The target was the thioredoxin domain of the thiol:disulfide interchange protein DsbD from Shigella dysenteriae serotype 1.

Target sequence: WAFGATHTAQTQTHLNFTQIKTVDELNQALVEAKGKPVMLDLYADWCVACKEFEKYTFSDPQVQKALADTVLLQANVTANDAQDVALLKHLNVLGLPTILFFDGQGQEHPQARVTGFMDAETFSAHLRDRQP

Starting antibody Fv, numbered sequentially along each chain: VH: QVQLVQSGAEVKKPGSSVKVSCKASGYIFTFNEVNWVRQAPGQGLEYLGIIDPFGGYTNYNEKFKGRVTITADKSTSTAYMELSSLRSEDTAVYYCARIVQSPDQGFGSQYVWGQGTMVTVSS VL: DVVMTQSPLSLPVTLGQPASISCRSSQSLLSKHGSNLLYWFQQRPGQSPRRLIYQGSKLDSGVPDRFSGSGSGTDFTLKISRVEAEDVGVYYCMQILETPFTFGQGTKLEIK

Structure prediction before any mutation:
Amino acid sequence: WAFGATHTAQTQTHLNFTQIKTVDELNQALVEAKGKPVMLDLYADWCVACKEFEKYTFSDPQVQKALADTVLLQANVTANDAQDVALLKHLNVLGLPTILFFDGQGQEHPQARVTGFMDAETFSAHLRDRQP
Amino acid sequence: QVQLVQSGAEVKKPGSSVKVSCKASGYIFTFNEVNWVRQAPGQGLEYLGIIDPFGGYTNYNEKFKGRVTITADKSTSTAYMELSSLRSEDTAVYYCARIVQSPDQGFGSQYVWGQGTMVTVSS
Amino acid sequence: DVVMTQSPLSLPVTLGQPASISCRSSQSLLSKHGSNLLYWFQQRPGQSPRRLIYQGSKLDSGVPDRFSGSGSGTDFTLKISRVEAEDVGVYYCMQILETPFTFGQGTKLEIK
Repeated sequence: WAFGATHTAQTQTHLNFTQIKTVDELNQALVEAKGKPVMLDLYADWCVACKEFEKYTFSDPQVQKALADTVLLQANVTANDAQDVALLKHLNVLGLPTILFFDGQGQEHPQARVTGFMDAETFSAHLRDRQP
Repeated sequence: QVQLVQSGAEVKKPGSSVKVSCKASGYIFTFNEVNWVRQAPGQGLEYLGIIDPFGGYTNYNEKFKGRVTITADKSTSTAYMELSSLRSEDTAVYYCARIVQSPDQGFGSQYVWGQGTMVTVSS
Repeated sequence: DVVMTQSPLSLPVTLGQPASISCRSSQSLLSKHGSNLLYWFQQRPGQSPRRLIYQGSKLDSGVPDRFSGSGSGTDFTLKISRVEAEDVGVYYCMQILETPFTFGQGTKLEIK
């Protein structure tokens, strides 16, 4: 039973984030997303909770379904260079993980920001409250 | 400037608990994770766990099987590590540390270790 | 857990001579963004550890340029081009790929 020794298959799918680096790139991406909501994920390789989001939250099928019509952006600030600092200052980000939500007009809804880790159930509920 | 100042040395009996404090200054406490590491006399470094004060996320080394609890108080910029059910092999210097950030041009990226807290567990 | 293995564990060196310390991980430490999630620390006798190298090869501020880090993925090396008396201590590699973070066993560098 070599192929019958296959454990219960768990297929993990990943959200595909468009990478941005600069404030100008963020602004351009918001323009290009016209009509669709946008989620911006601020990430660093040293950010443990950011990696937990990817492993346990962004991998969840209900989360992925809730984000199906959302433009997904990610800014990787691992380098902590001048462009990273400028972006974080522009967005008034005080820590990681921080996830920002913009409407179809490119306007941020600051009350919808996620600061810190959320599991998939909590994040799915948050996404529903963000949008009817 | 950037500092982590730990509470003083402790002598404990087996079966008791110890709670070590780690007061941060000179940086934005919530933007940086606090790691806890110990070193038994003459031994290497052993990782205990981490707290992200921003969201309260914690992760612990499974070796300690629920004996370790890490907390943070944002109002005092202080992290705490509590180790329960102490054994003689828990005798070690305990460090809090901020060690994973890249050197930077913002965010207060300096790495720093606390001075260490000697915990001695003896009958 | 990611297992980190250092070699050698004891390293006697003559002053002025080079030293080399190996660190191997049980899985690749290369991130999706091309960074090696491997750090090197020095602990002088009686002191807290000091970070020397971050991201496999990048030198921390204030660290002498006789120190260098190289390698990628699973195999990493810390080199000291000319050992000085102040380099005595224990050197540790550490991975930050996933929690719990893990250290190598340490390499004790001593002057012959």

All structures and binding effects here were computed, and would need experiments to confirm them.

The first variant put glycine in place of heavy Asn32, asparagine in place of heavy Gln105 and proline in place of heavy Ser109. Asn32 had no lasting contact, Gln105 grazed target Asn80, Ala82 and Val85, and Ser109 grazed Asn80. Predicted binding improved, and this became the running best. The new residues made little contact, but the antibody shifted, bringing heavy Phe31 against target Thr115. Glycine and proline may have reshaped their loops, though no single edit could be credited.

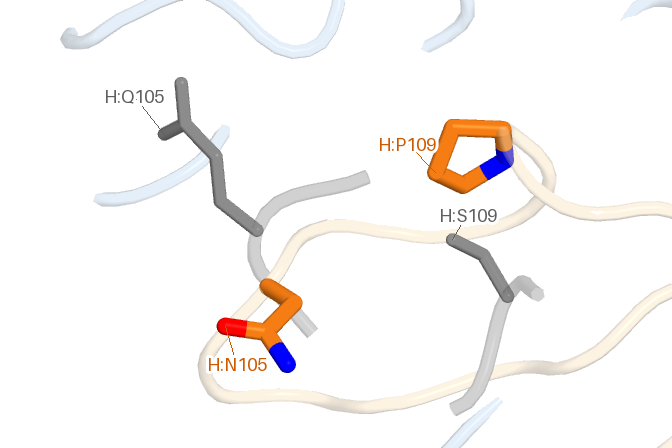
Heavy Asn105 and Pro109, with no target residue near enough to draw; close-ups show old side chains in gray, new ones in orange and target residues in blue. Here and below, any dashes link polar atoms that lie close in one sampled model; the text follows the consensus of the predictions, so the two can differ.

Next came phenylalanine in place of heavy Pro103, which had brushed target Leu94. This did essentially nothing to modelled binding, so proline stayed. In a shifted pose, the ring lay against target Trp46, Leu88 and Val93 through Leu96, but heavy Gln101 lost its hydrogen bond to the Leu96 backbone. Gains and losses may have cancelled.

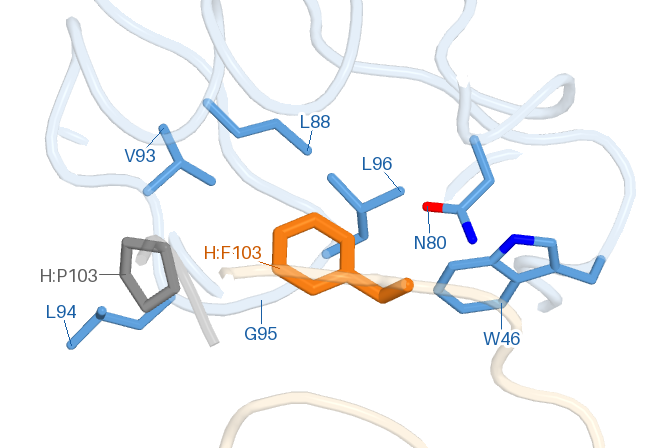
Phenylalanine in place of heavy Pro103, with target Trp46, Leu88 and Val93 through Leu96.

Another variant paired tryptophan in place of heavy Gly32, which grazed target Leu96, with leucine in place of heavy Phe54, which rested on target Thr115 and Gly116. Computed affinity declined from the running best, and neither edit was kept. Leucine retained both contacts, while tryptophan met target Trp46 and Gly95 and hydrogen-bonded to the Leu94 backbone. However, the antibody moved, and heavy Glu33 lost its hold on target Val48 and Ala49, perhaps the price of accommodating a bulky ring.

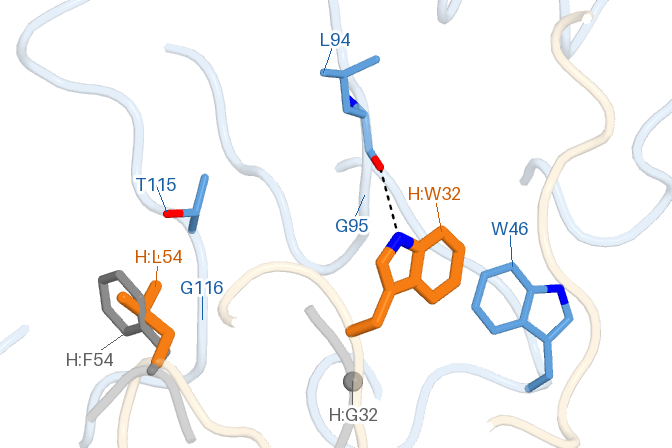
The new heavy Trp32 and Leu54, with target Trp46, Leu94, Gly95, Thr115 and Gly116.

Tryptophan in place of heavy Phe107 was then combined with leucine in place of heavy Gly108. Phe107 had contacted target Trp46, Leu88, Leu94 and Gly95, while Gly108 only skimmed Trp46. Predicted recognition of the target was better, and both edits entered the running best. Tryptophan lay against target Val85, Leu88 and Lys89, all helical residues, and hydrogen-bonded to the Val93 backbone; leucine merely brushed Asn80. Tryptophan's broad ring and its NH donor plausibly suited this meeting of helix and loop.

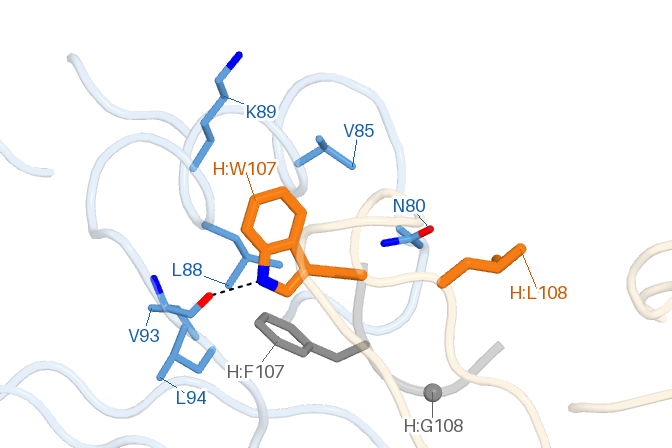
The new heavy Trp107 and Leu108, with target Asn80, Val85, Leu88, Lys89 and Val93.

The following variant put glycine back in place of heavy Leu108, which lightly touched target Asn80. Against the running best, it likely tied on predicted binding, and leucine stayed. Glycine touched Asn80 just as lightly. Since removing the leucine cost nothing apparent, heavy Trp107 probably accounted for the preceding gain.

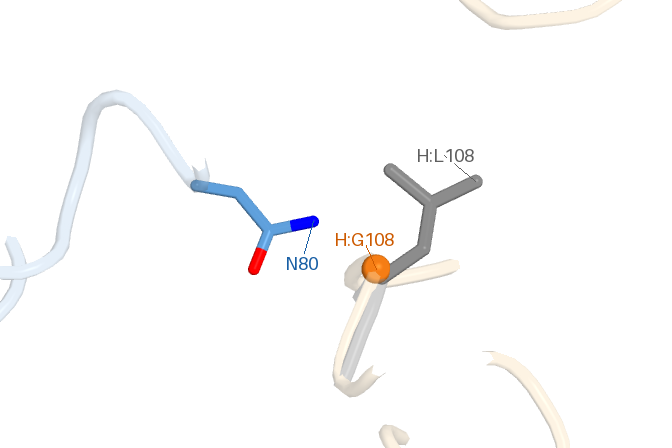
Glycine in place of heavy Leu108, beside target Asn80.

Valine was tried in place of heavy Trp107, which lay on target Val85, Leu88 and Lys89 and bonded to the Val93 backbone. Binding dropped, per the model, so tryptophan remained. Valine contacted target Trp46, Leu88, Gly95 and Leu96, but gave up Val85, Lys89 and the hydrogen bond. In this pose, a small hydrophobic side chain apparently could not replace the larger ring's reach.

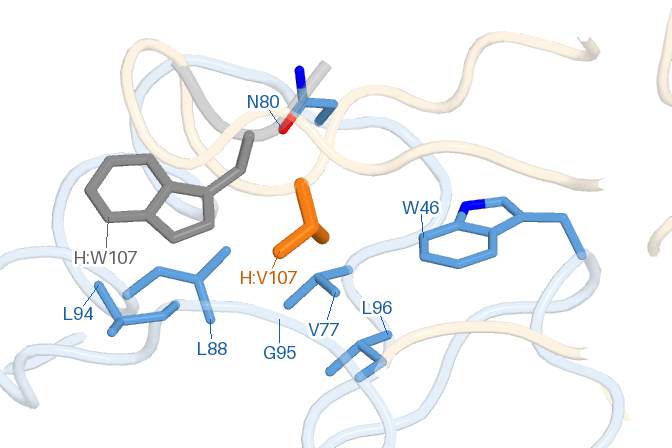
Valine in place of heavy Trp107, with target Trp46, Leu88, Gly95 and Leu96.

Proline in place of heavy Ile99, which rested against target Trp46, came together with glycine in place of heavy Leu108, which grazed target Asn80. Predicted binding held, leaving the running best unchanged. Proline made no lasting contact, and the glycine backbone hydrogen-bonded to Asn80. Heavy Trp107 gained target Leu94 as heavy Pro103 lost it, suggesting that contacts were mostly redistributed.

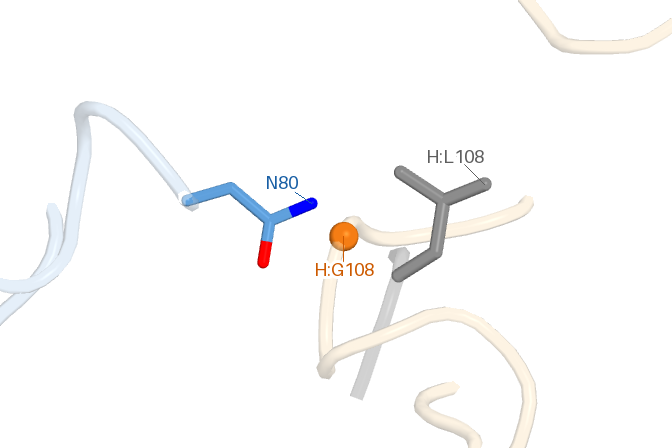
Glycine in place of heavy Leu108 in the paired variant, beside target Asn80.

Threonine in place of heavy Leu108 again altered the faint contact with target Asn80. Relative to the running best, it made essentially no difference to computed binding and was not kept. Threonine hydrogen-bonded to Asn80, but the heavy Gly106 backbone stopped doing so. One bond seemingly replaced another.

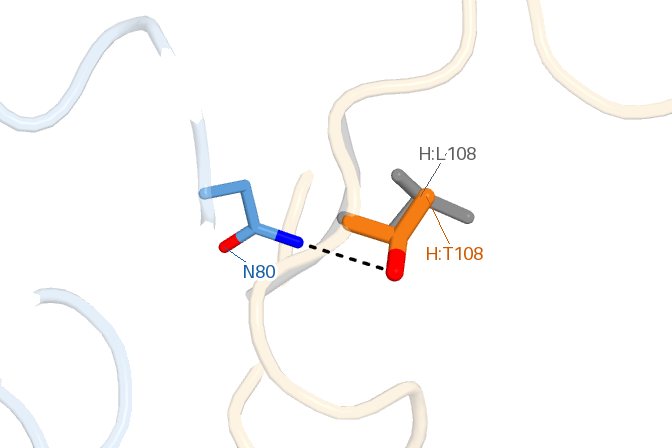
Threonine in place of heavy Leu108, beside target Asn80.

Lysine went in place of light Ser31, a hydrogen-bond partner of target Asp45. Predicted affinity showed a large decline from the running best, and serine stayed. Lysine formed a salt bridge with target Glu54, but the antibody shifted: heavy Phe31 lost target Leu96 and Thr115, and heavy Ile28 lost target Leu94. The long side chain probably could not fit where serine had, disturbing the interface well beyond its own site.

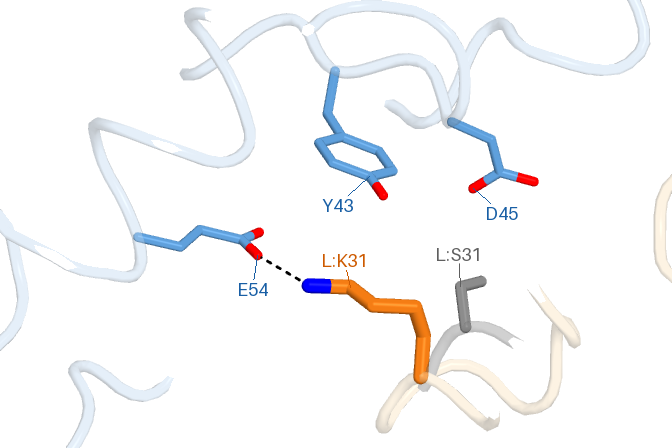
Lysine in place of light Ser31, with target Tyr43, Asp45 and Glu54.

Tyrosine in place of heavy Phe31 added a hydroxyl to a ring that touched target Leu94, Gly95, Leu96 and Thr115. Modelled recognition of the target was intact, and the running best stood. Tyrosine kept all these contacts except Leu96, suggesting that the ring did the work and the hydroxyl added little.

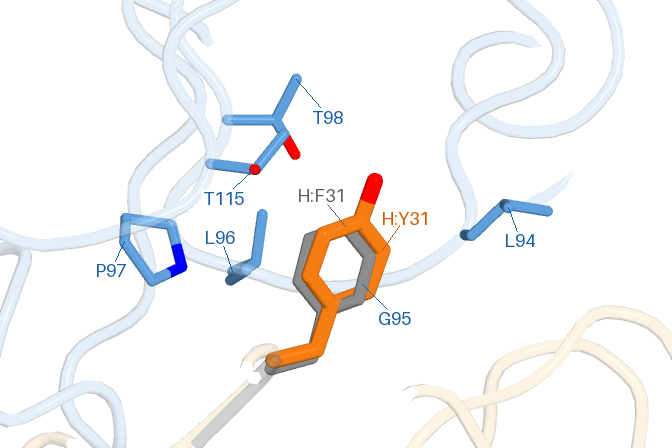
Tyrosine in place of heavy Phe31, with target Leu94 through Thr98 and Thr115.

One variant combined tyrosine in place of heavy Glu33 with methionine in place of light His33. The glutamate had touched target Val48 and bonded to the Ala49 backbone; the histidine had touched target Tyr43 and bonded to Glu54. The pair likely tied with the running best on predicted binding and was set aside. Tyrosine covered target Trp46, Cys47 and Val48 and bonded to the Val48 and Ala49 backbones, while methionine met Tyr43 and Gln74. A shift in pose cost contacts with target Leu94 and Thr115, possibly offsetting these gains.

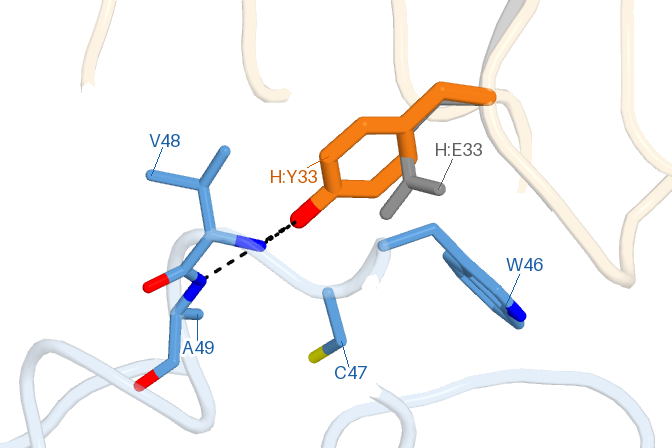
Tyrosine in place of heavy Glu33, with target Trp46 through Ala49.

Proline was tried in place of heavy Leu108, at the edge of target Asn80. Binding fell in the model, and leucine was retained. Proline pressed against Asn80, but heavy Gly106 lost its bond to that residue and heavy Trp107 lost target Val85. Since glycine and threonine were tolerated here, proline's constrained backbone was the likely problem.

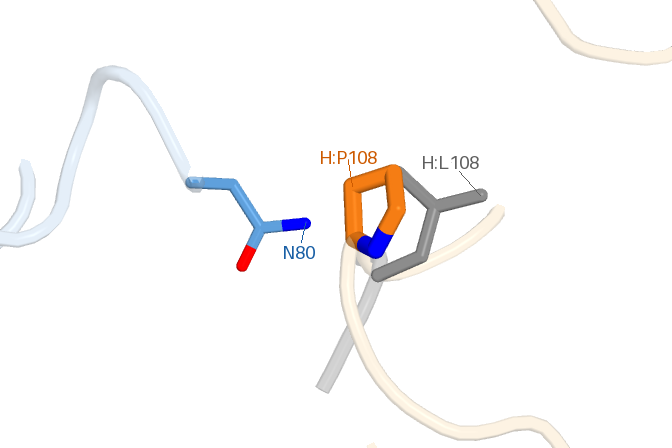
Proline in place of heavy Leu108, beside target Asn80.

Proline in place of heavy Phe54 accompanied phenylalanine in place of heavy Trp107. Phe54 had rested on target Thr115, Gly116 and Met118, and Trp107 had engaged target Val85, Leu88, Lys89 and Val93. Computed binding held, and neither edit was adopted. Proline kept only Gly116, while phenylalanine covered the same helical residues plus Val93 and Leu94, without the hydrogen bond. That bond thus seemed dispensable in this combination, perhaps helped by new contacts from heavy Phe29 and Thr30 to target Leu94.

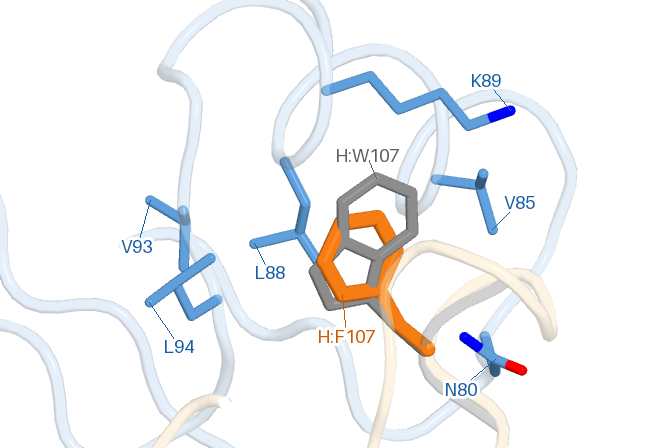
Phenylalanine in place of heavy Trp107, with target Val85, Leu88, Lys89, Val93 and Leu94.

Proline in place of heavy Ile99, the neighbour of target Trp46, was also tested alone. Its predicted effect was to improve binding, and it joined the running best. Proline itself had no lasting contact, but heavy Trp107 gained target Gly95, heavy Tyr57 gained target Glu52, and light His33 bonded to target Asp45. The benefit was probably indirect, through loop shape. The earlier tie, when glycine occupied heavy position 108, suggested that it depended on the rest of the loop.

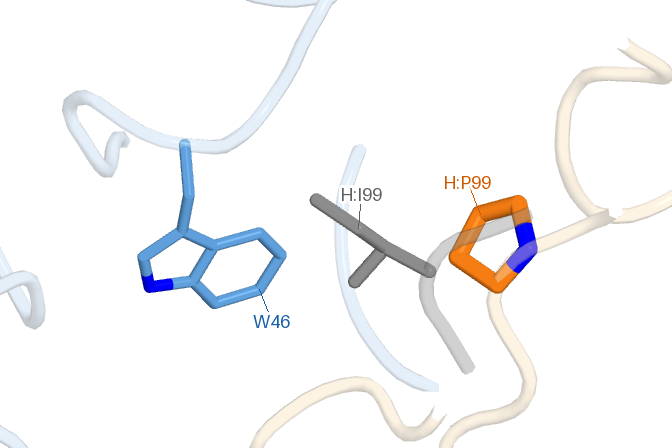
Proline in place of heavy Ile99, with target Trp46.

Another variant carried asparagine in place of heavy Asp52, tryptophan in place of light Lys58 and tyrosine in place of light Leu97. Asp52 had hydrogen-bonded to the target Phe117 backbone, while Lys58 and Leu97 grazed target Ala79 and Lys51, respectively. Expected affinity fell far below the running best, and all three were discarded. Asparagine touched Phe117 without the bond, and neither new aromatic residue made lasting contact. The lost bond may have mattered, but the edits were not tested separately.

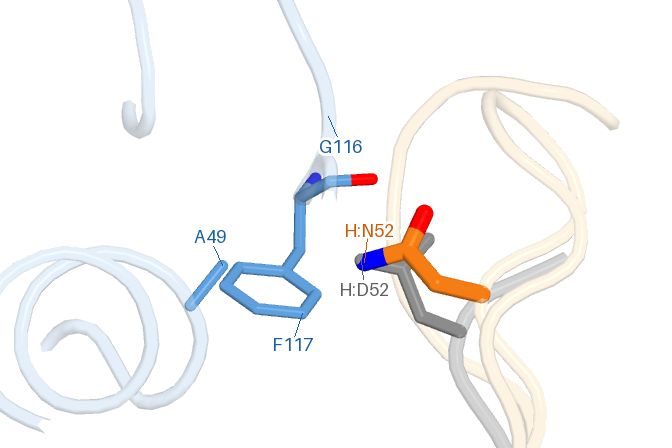
Asparagine in place of heavy Asp52, with target Ala49, Gly116 and Phe117.

Alanine in place of heavy Asn59 came with serine in place of heavy Trp107 and histidine in place of light Leu37. Asn59 had no stable contact, Trp107 spanned the target helix and the Val93 to Gly95 stretch, and Leu37 rested on target Asp45. Predicted recognition was intact, and the running best stood. In a shifted pose, the serine backbone bonded to target Asn80, histidine bonded to target Asp45 and Lys51, and heavy Phe31 reached target Trp46 and Leu88. These contacts may have compensated for the missing tryptophan.

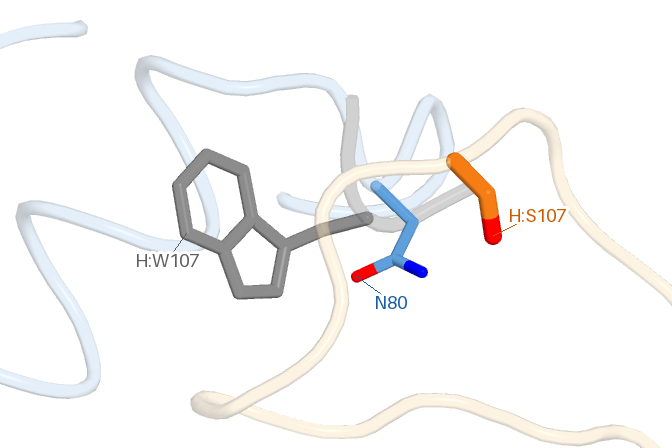
Serine in place of heavy Trp107, beside target Asn80.

Arginine in place of heavy Asn105 was combined with threonine in place of heavy Trp107 and leucine in place of heavy Gln110. Asn105 had brushed target Asn80, Trp107 had bridged the same helix and loop, and Gln110 had no stable contact. The variant likely tied on modelled binding and was not kept. Threonine made no lasting contact, while the arginine backbone and the leucine both engaged Asn80. The antibody again shifted heavy Phe31 onto target Trp46 and Leu88, suggesting an alternative pose less reliant on tryptophan.

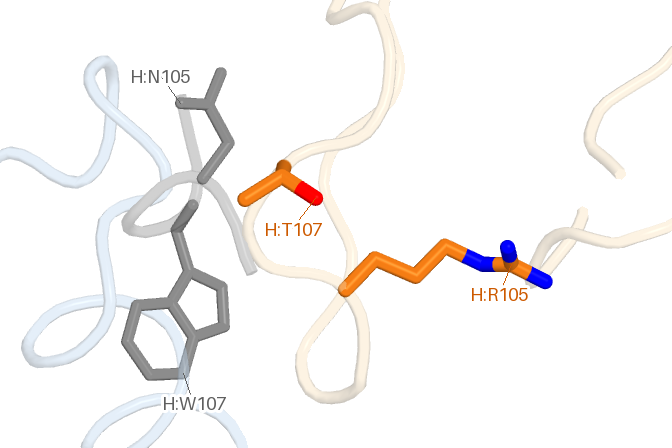
The new heavy Thr107 and Arg105, with no target residue near enough to draw.

The overall best was the variant that added proline alone in place of heavy Ile99. It differed from the start by heavy Gly32, Pro99, Asn105, Trp107, Leu108 and Pro109. Its predicted binding was far better than the start's, and its interface was modelled with confidence.

Its sequence: VH: QVQLVQSGAEVKKPGSSVKVSCKASGYIFTFGEVNWVRQAPGQGLEYLGIIDPFGGYTNYNEKFKGRVTITADKSTSTAYMELSSLRSEDTAVYYCARPVQSPDNGWLPQYVWGQGTMVTVSS VL: DVVMTQSPLSLPVTLGQPASISCRSSQSLLSKHGSNLLYWFQQRPGQSPRRLIYQGSKLDSGVPDRFSGSGSGTDFTLKISRVEAEDVGVYYCMQILETPFTFGQGTKLEIK

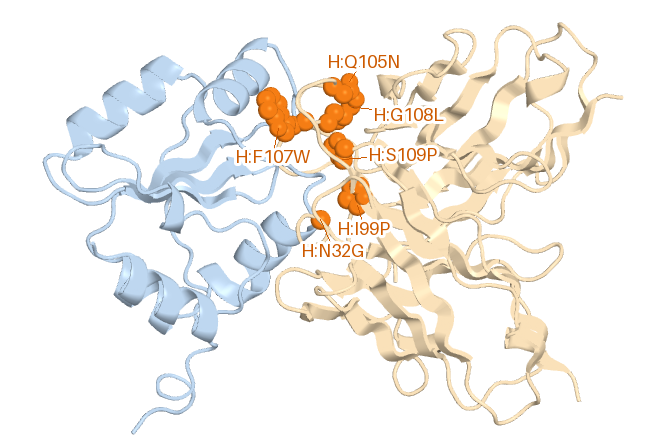
The whole final complex, with the target pale blue, the antibody pale orange and side chains that differ from the start as orange spheres.

Overall, the predictions favored aromatic rings over the target's hydrophobic patch: tryptophan at heavy 107, covering target Val85, Leu88 and Lys89 while bonding to the Val93 and Leu94 backbones, and phenylalanine or tyrosine at heavy 31, against target Leu94, Gly95 and Thr115. Heavy Gln101, heavy Pro109 and light Ile96 surrounded target Trp46. Short polar side chains appeared worth preserving at light Ser31, facing target Asp45, and less certainly at heavy Asp52, facing the target Phe117 backbone. Loop shape seemed to matter too, with proline favored at heavy 99 alongside leucine at heavy 108.

The predictions disfavored lysine at light 31, proline at heavy 108, valine alone at heavy 107 and possibly bulk at heavy 32. Small residues at heavy 107 broke even only with other edits and a shifted pose, and extra contacts often brought no predicted gain when existing ones were lost in exchange.